User: The target is a PPC domain-containing protein from Bacillota: MSIAEGFILEEVFMKYKKFGEYYVIRFDRGEELVKGLLDFSEKEGVRLGIVSGIGAADFMDVGLYSVEEKEYHSVELRGEMEITALNGNITEMEGKPYLHLHISAGNSKMQVQGGHLRALRISGTGEVFVTVIEGTVGREKDEKGTGLNVFSL
The starting binder is a nanobody: EVQLLESGGGEVQPGGSLRLSCAASGFTFSDYSMSWYRQAPGKQREWVSTISTGGYTYYAESVKGRFTISRDNAKNTLYLQMSSLRAEDTAVYYCAAIRYYNGPVNGPDYWGQGTLVTVKP

Here is the predicted structure of the unmutated complex.
């Protein structure tokens, strides 16, 4: 919240309702989706869940992990984009919620780009469902293999 | 230039207390989750505690109830209050900052140089 600017508050917090084991979530223009989902997961204590959604964005930090190089490569995508698929999960690592999200979005030329999602700013609305699963699944680093934080099963 | 500078380490008797500090510069501190890790001689670095940007705190089971993490965003400083210290707590303690909380390889973006805590046998 910024009161120092003498303006209407520009910060908009996502809104949500719970229906059984499902949350229906609306993100509004200007909200950062990944941080919002993490804050939501902390607030609601979501330990294990499935994330799906659609919406509109004007900024994304999207990447790919090279298993061969053991390096993460990302780009910032800017401009009007239609979120055609947001998919991922909420698990637990080091005692806290751990998000793993992938995205696909179409630009103004209907070209689709995507990958691992680190950040996304909503430009229209974000319509997201979180399906809660009772229980926990942890993460462990596959140090001798891929270097990824894999499910601890 | 990003810097995380730990201080407050030293020698202490079992059952004693120490307070670690980590001074941060070169990034917007309030935008990062802050963590403590530790590494005992001959062992892998292990997670100790995290405080999120929203102020939620998380602890490894081995330190729960004995350690308290806190942050002062106005001073860009992370703290770890350690009490009821045991020989097993002897390690180099590292401050770490995390901007991105999610996979596939999420881990700290920045690390400090470490401060040694020795709990005498």
């Amino acid at each position: 919240m910024s009161i120092a600017e003498g303006f209407i508050l520009e910060e908009v917090f996502m809104k949500y309702k719970k229906f059984g084991e499902y949350y229906v979530i609306r993100f509004d223009r200007g909200e950062e989706l990944v941080k919002g989902l993490l804050d939501f997961s902390e607030k609601e204590g979501v330990r294990l869940g499935i994330v799906s959604g659609i919406g509109a964005a004007d900024f994304m930090d999207v990447g790919l992990y090279s298993v061969e190089e053991k390096e993460y490569h990302s780009v910032e995508l800017r401009g009007e984009m239609e979120i055609t698929a947001l998919n991922g999960n909420i698990t637990e690592m080091e005692g806290k919620p751990y998000l793993h999200l992938h995205i696909s979005a179409g630009n103004s030329k209907m070209q689709v780009q995507g990958g691992h999602l680190r950040a996304l700013r909503i430009s229209g609305t974000g319509e997201v469902f979180v399906t809660v699963i009772e229980g926990t699944v942890g993460r462990e680093k596959d140090e001798k293999g891929t270097g990824l934080n894999v499910f601890s099963l | 230039e990003v810097q995380l500078l730990e201080s407050g380490g030293g020698e202490v008797q079992p059952g004693g207390s120490l307070r670690l500090s980590c001074a941060a510069s070169g990034f917007t501190f309030s935008d990062y989750s802050m963590s403590w890790y530790r590494q005992a001689p001959g062992k892998q670095r292990e997670w100790v505690s995290t405080i999120s940007t929203g102020g939620y705190t998380y602890y490894a089971e081995s330190v729960k109830g004995r350690f308290t993490i806190s942050r002062d965003n106005a001073k860009n400083t992370l703290y770890l209050q350690m009490s009821s210290l045991r020989a097993e707590d002897t390690a180099v303690y590292y401050c770490a900052a995390i901007r991105y909380y999610n996979g596939p390889v999420n881990g700290p973006d920045y690390w400090g140089q470490g401060t040694l805590v020795t709990v005498k046998p």
Where does it sit?

Expert: Numbering each chain sequentially, the binder's CDR3 lies against target strand residues including Y65, L99, H116 and N149. CDR2 meets the target helix at E42 and K43, plus G95 to P97, while the framework touches target E94. All structures and binding outcomes here are computed, not measured.

User: Binder Y56 touches target E42 and K43, Y100 has no steady partner, and G103's backbone bonds to target L99 and H116. Tell me what Y56->R, Y100->S and G103->T together do to affinity.

Expert: They sharply lower predicted affinity, so the starting design stays. No reliable pose emerges. Threonine may disrupt glycine's close backbone pairing, but no single substitution can be blamed.

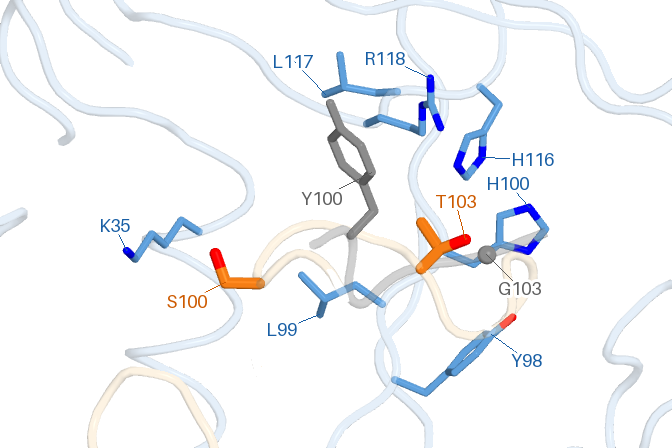
G103->T and Y100->S overlaid on the earlier pose, with old side chains gray, new ones orange, and target residues including L99 and H116 blue. These views use one predicted model apiece and draw its polar contacts as dashes; the text follows the consensus of the predictions, so the two can differ.

User: G107 in CDR3 has no lasting contact. Is G107->D likely to make the binder stickier?

Expert: Yes, likely stickier, making this the best design so far. D107 forms a salt bridge with target K141, and binder D109 gains one with target R118. Charge pairing probably outweighs a lost backbone bond to target N149.

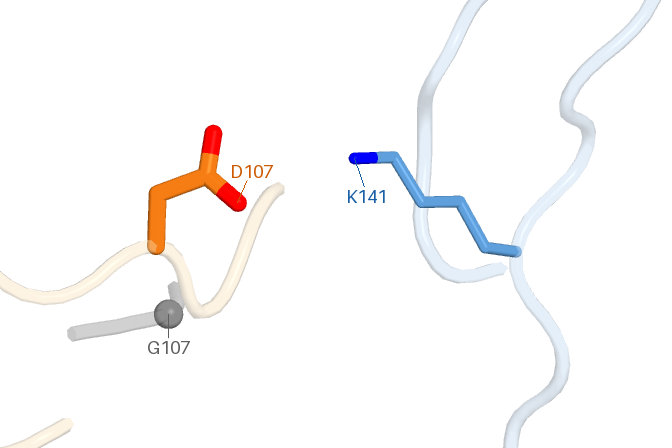
G107->D beside target K141.

User: G54 in CDR2 only grazes target E10, D39 and E42. Does G54->K reduce affinity?

Expert: Yes, predicted affinity decreases, so glycine stays. Lysine pairs with target D39, but binder D109 loses its bridge to target R118. The long side chain may gain locally at a cost elsewhere.

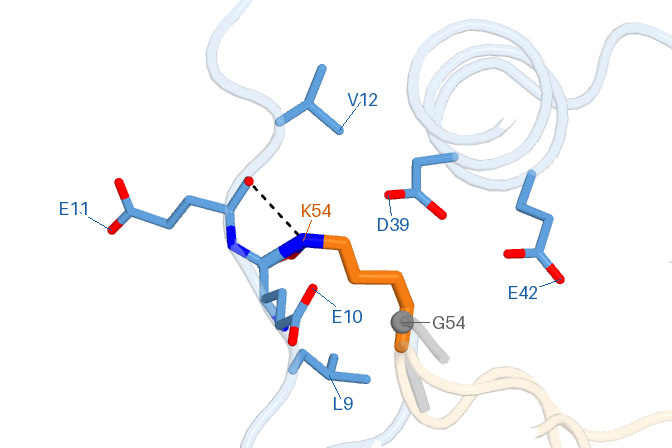
G54->K near target E10, D39 and E42.

User: N102 in CDR3 rests against target L99. Does N102->G reduce binding?

Expert: No, predicted binding roughly holds, and the substitution is not adopted here. Glycine just brushes target Y98 and L99, suggesting that asparagine's side chain adds little.

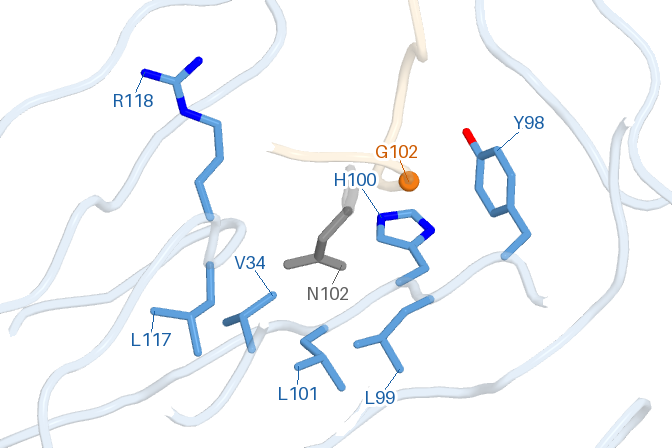
N102->G near target Y98 and L99.

User: S33 in CDR1 has no steady partner, and G54 and N102 sit as before. With S33->D, G54->S and N102->G, does the binder become less sticky?

Expert: No, it is predicted to become stickier, and all three carry forward. The pose shifts, D33 forms a salt bridge with target K96, and S54 hydrogen-bonds to target D39. Binder Y101 also bonds to the backbone of target M93. Since N102->G alone is neutral, the new polar contacts plausibly help, though neither is isolated.

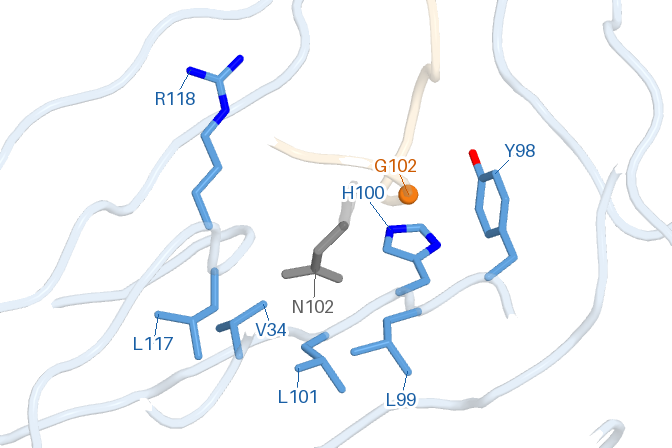
N102->G with target V34, Y98, L99 and R118.

User: V105 in CDR3 nestles against target Y65 and L148. Tell me what V105->S does to affinity.

Expert: It greatly lowers predicted affinity, so valine stays. Serine merely skims target Y98 and N149. A small polar group probably cannot cover the hydrophobic patch that valine fills.

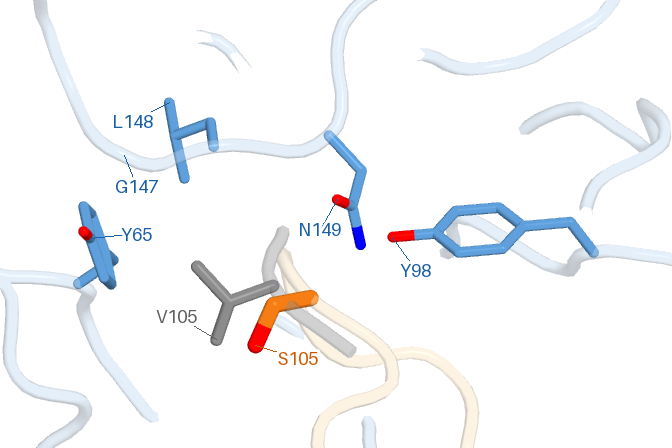
V105->S near target Y65, L148 and N149.

User: Binder Y58 bonds to target E42 and lies across G95 to P97. In CDR3, R99 has no steady contact and G102 grazes target Y98 and L99. Are Y58->A, R99->L and G102->D likely to make it stickier?

Expert: No, likely far less sticky, and all are dropped. In a shifted pose, A58 touches only target G95, L99 finds no steady partner, and D102 hardly reaches target Y72 and R118. Losing tyrosine's ring and hydroxyl may hurt, but the effects cannot be separated.

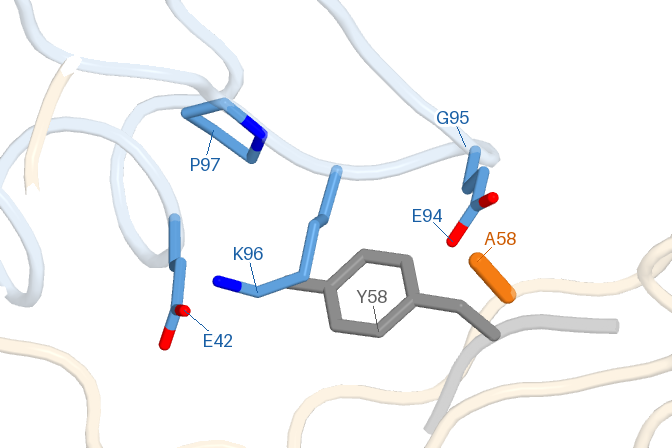
Y58->A near target E42, G95, K96 and P97.

User: Binder D31 and R99 lack steady contacts. P104 touches target Y65, Y72, H100 and H116 and pairs with N149's backbone. Do D31->F, R99->Y and P104->I reduce affinity?

Expert: Yes, modelled affinity decreases, so none is kept. The pose moves, and both new aromatics reach target A4, with F31 also touching I8 and L9. I104 trades target Y72 and H100 for L148. Losing proline's rigidity is one possible cause.

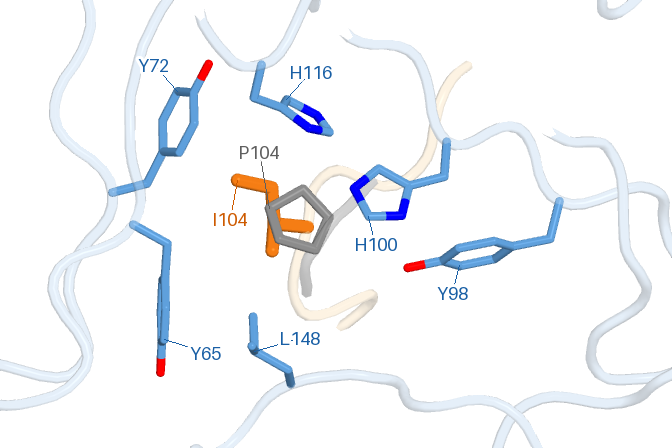
P104->I among target Y65, Y72, H116 and L148.

User: I98 in CDR3 makes no steady target contact. Does I98->R reduce binding?

Expert: No, it increases predicted binding and gives the best design so far. R98 has no steady partner either, but binder Y101 gains hydrogen bonds to target E94 and L99's backbone. The effect may be indirect, through loop shape.

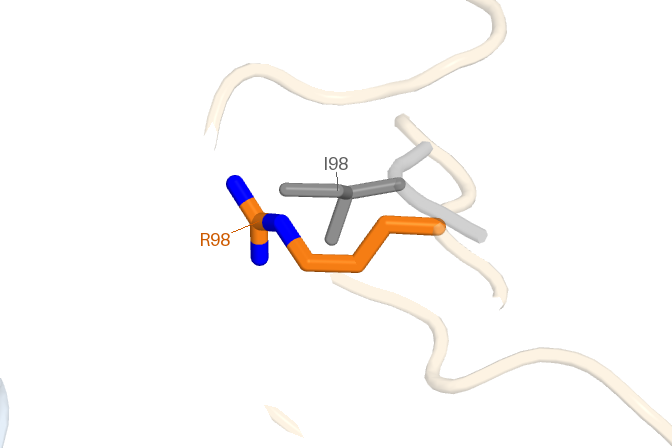
I98->R, with no target residue close enough to draw.

User: Binder G102 lightly touches target Y98 and L99. With G102->T, does the binder become less sticky?

Expert: Yes, less sticky in the prediction, so glycine stays. Threonine presses against target L99, but binder Y101, G103 and V105 each lose a backbone hydrogen bond. Since asparagine is tolerated in an earlier design, branching close to the backbone may be the problem.

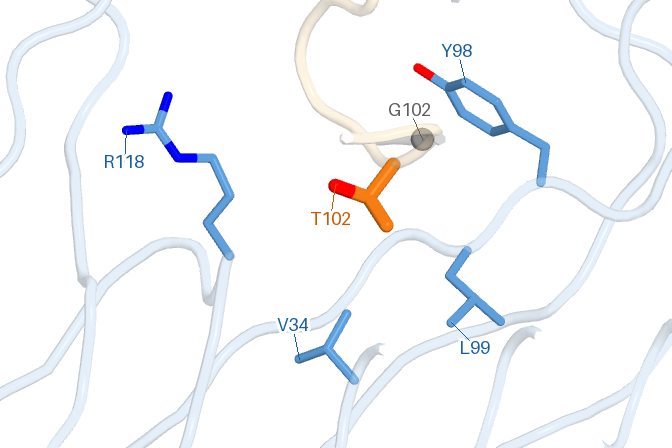
G102->T near target V34, Y98 and L99.

User: Binder R98 has no lasting target contact. Tell me what R98->S does to affinity.

Expert: It lowers computed affinity steeply, so arginine stays. Serine also lacks a steady partner, and the contacts do not explain the drop.

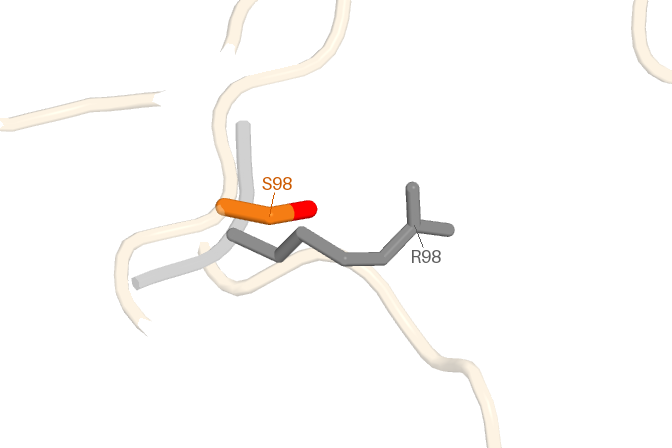
R98->S, with no target residue close enough to draw.

User: Binder S54 bonds to target D39, Y100 touches target V34 and R118, and N106 touches target Y98. Are S54->G, Y100->S and N106->D likely to make it stickier?

Expert: No, likely much less sticky, and none carries forward. G54 loses the D39 bond and S100 only grazes target L38 and K96, while D106 still meets target Y98. Binder Y101 and V105 also lose hydrogen bonds. Both loops probably loosen, though each substitution's share is unknown.

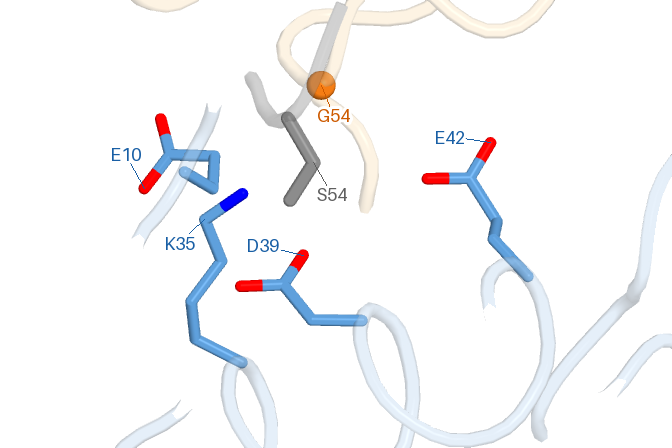
S54->G near target K35, D39 and E42.

User: Y56 in CDR2 leans on target L9 and E42. Does Y56->P reduce affinity?

Expert: No, predicted affinity seems steady, and Y56 is retained. Proline still touches target E42, and binder S54 switches its hydrogen bond from target D39 to E42. The aromatic ring appears dispensable.

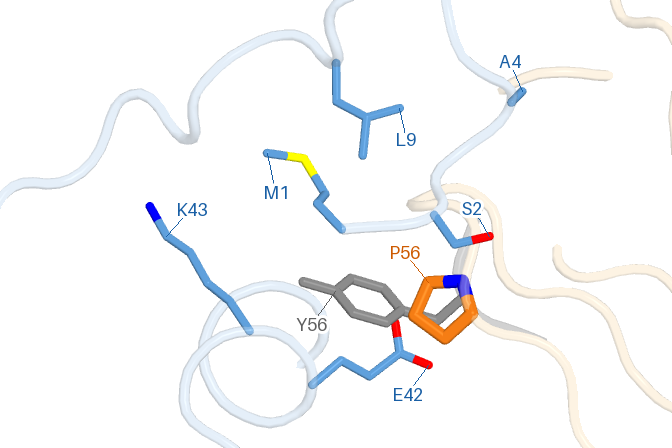
Y56->P near target L9, E42 and K43.

User: Y101 in CDR3 lies against target M93, K96 and Y98 and hydrogen-bonds to M93, E94 and L99. Does Y101->E reduce binding?

Expert: Yes, predicted binding falls greatly, so tyrosine stays. Glutamate keeps the backbone bond to target L99 and forms a salt bridge with K96, but sits near negatively charged E94. Repulsion and lost aromatic packing likely outweigh the bridge.

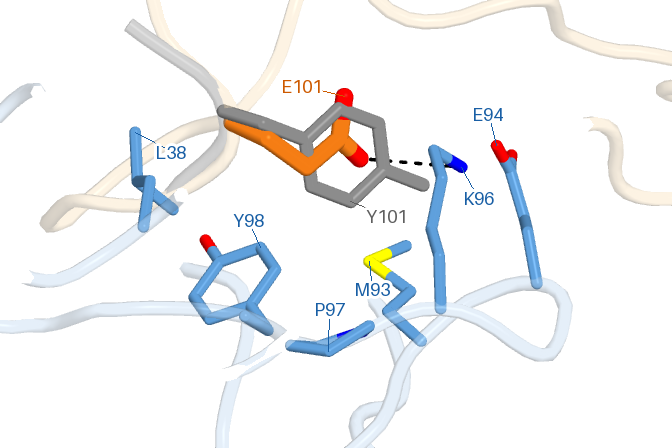
Y101->E among target M93, E94, K96 and Y98.

User: Binder P104 now touches target Y65, Y72 and H116 and pairs with N149's backbone. With P104->R, does the binder become less sticky?

Expert: Yes, it is expected to be less sticky, so proline stays. Arginine keeps the backbone pairing and adds target L148 and a hydrogen bond to H102, but loses Y72. As in the isoleucine design, proline's compact ring may better suit these aromatic surroundings.

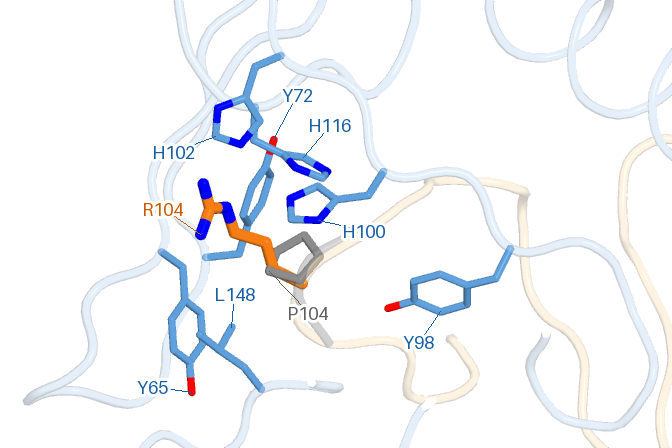
P104->R among target Y65, Y72, H102 and H116.

User: Y58 in CDR2 bonds to target E42 and covers G95 and K96. Tell me what Y58->T does to affinity.

Expert: It lowers predicted affinity, so tyrosine stays. Threonine still touches target G95 and K96 and bonds to E94's backbone, but loses E42. Like alanine, it seems too short to span from the target's loop to its helix.

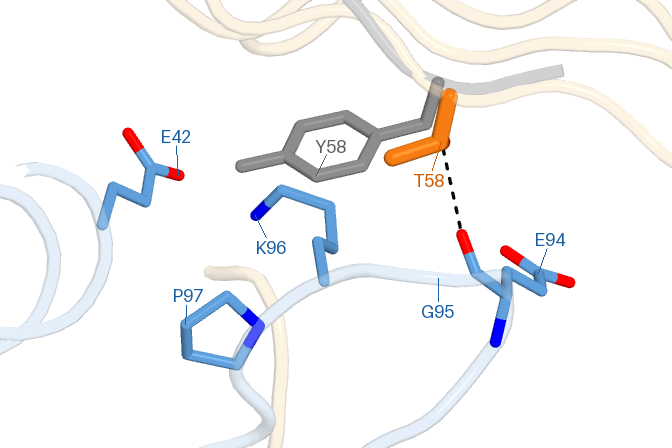
Y58->T near target E42, E94, G95 and K96.

User: Which design is best overall?

Expert: The one carrying S33->D, G54->S, I98->R, N102->G and G107->D: EVQLLESGGGEVQPGGSLRLSCAASGFTFSDYDMSWYRQAPGKQREWVSTISTSGYTYYAESVKGRFTISRDNAKNTLYLQMSSLRAEDTAVYYCAARRYYGGPVNDPDYWGQGTLVTVKP
It is predicted to bind far better than the start, with a confidently modelled interface.

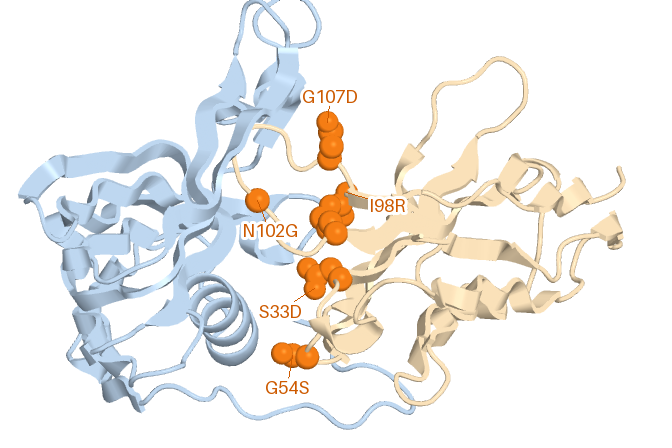
The final complex, with the target pale blue, the binder pale orange, and side chains that differ from the start as orange spheres.

User: What does this target want from a binder?

Expert: The predictions favor a CDR3 whose backbone bonds to target L99 and N149, with aromatic Y101, compact P104 and hydrophobic V105. They also favor arginine at binder position 98, for unclear reasons. Support for keeping binder Y100 and G103 comes from their contacts and from combined substitutions.

In CDR2 they favor Y58 reaching target E42 and possibly a small hydrogen-bonding residue at 54, while 56 tolerates proline. Acidic binder residues at 107, 109 and perhaps 33 suit target K141, R118 and K96, although the K141 bridge is not among the final model's contacts.

They disfavor lysine at binder position 54, threonine at 58 or 102, glutamate at 101, arginine at 104, and serine at 98 or 105. A new salt bridge is not expected to help if it costs important packing or pairing elsewhere.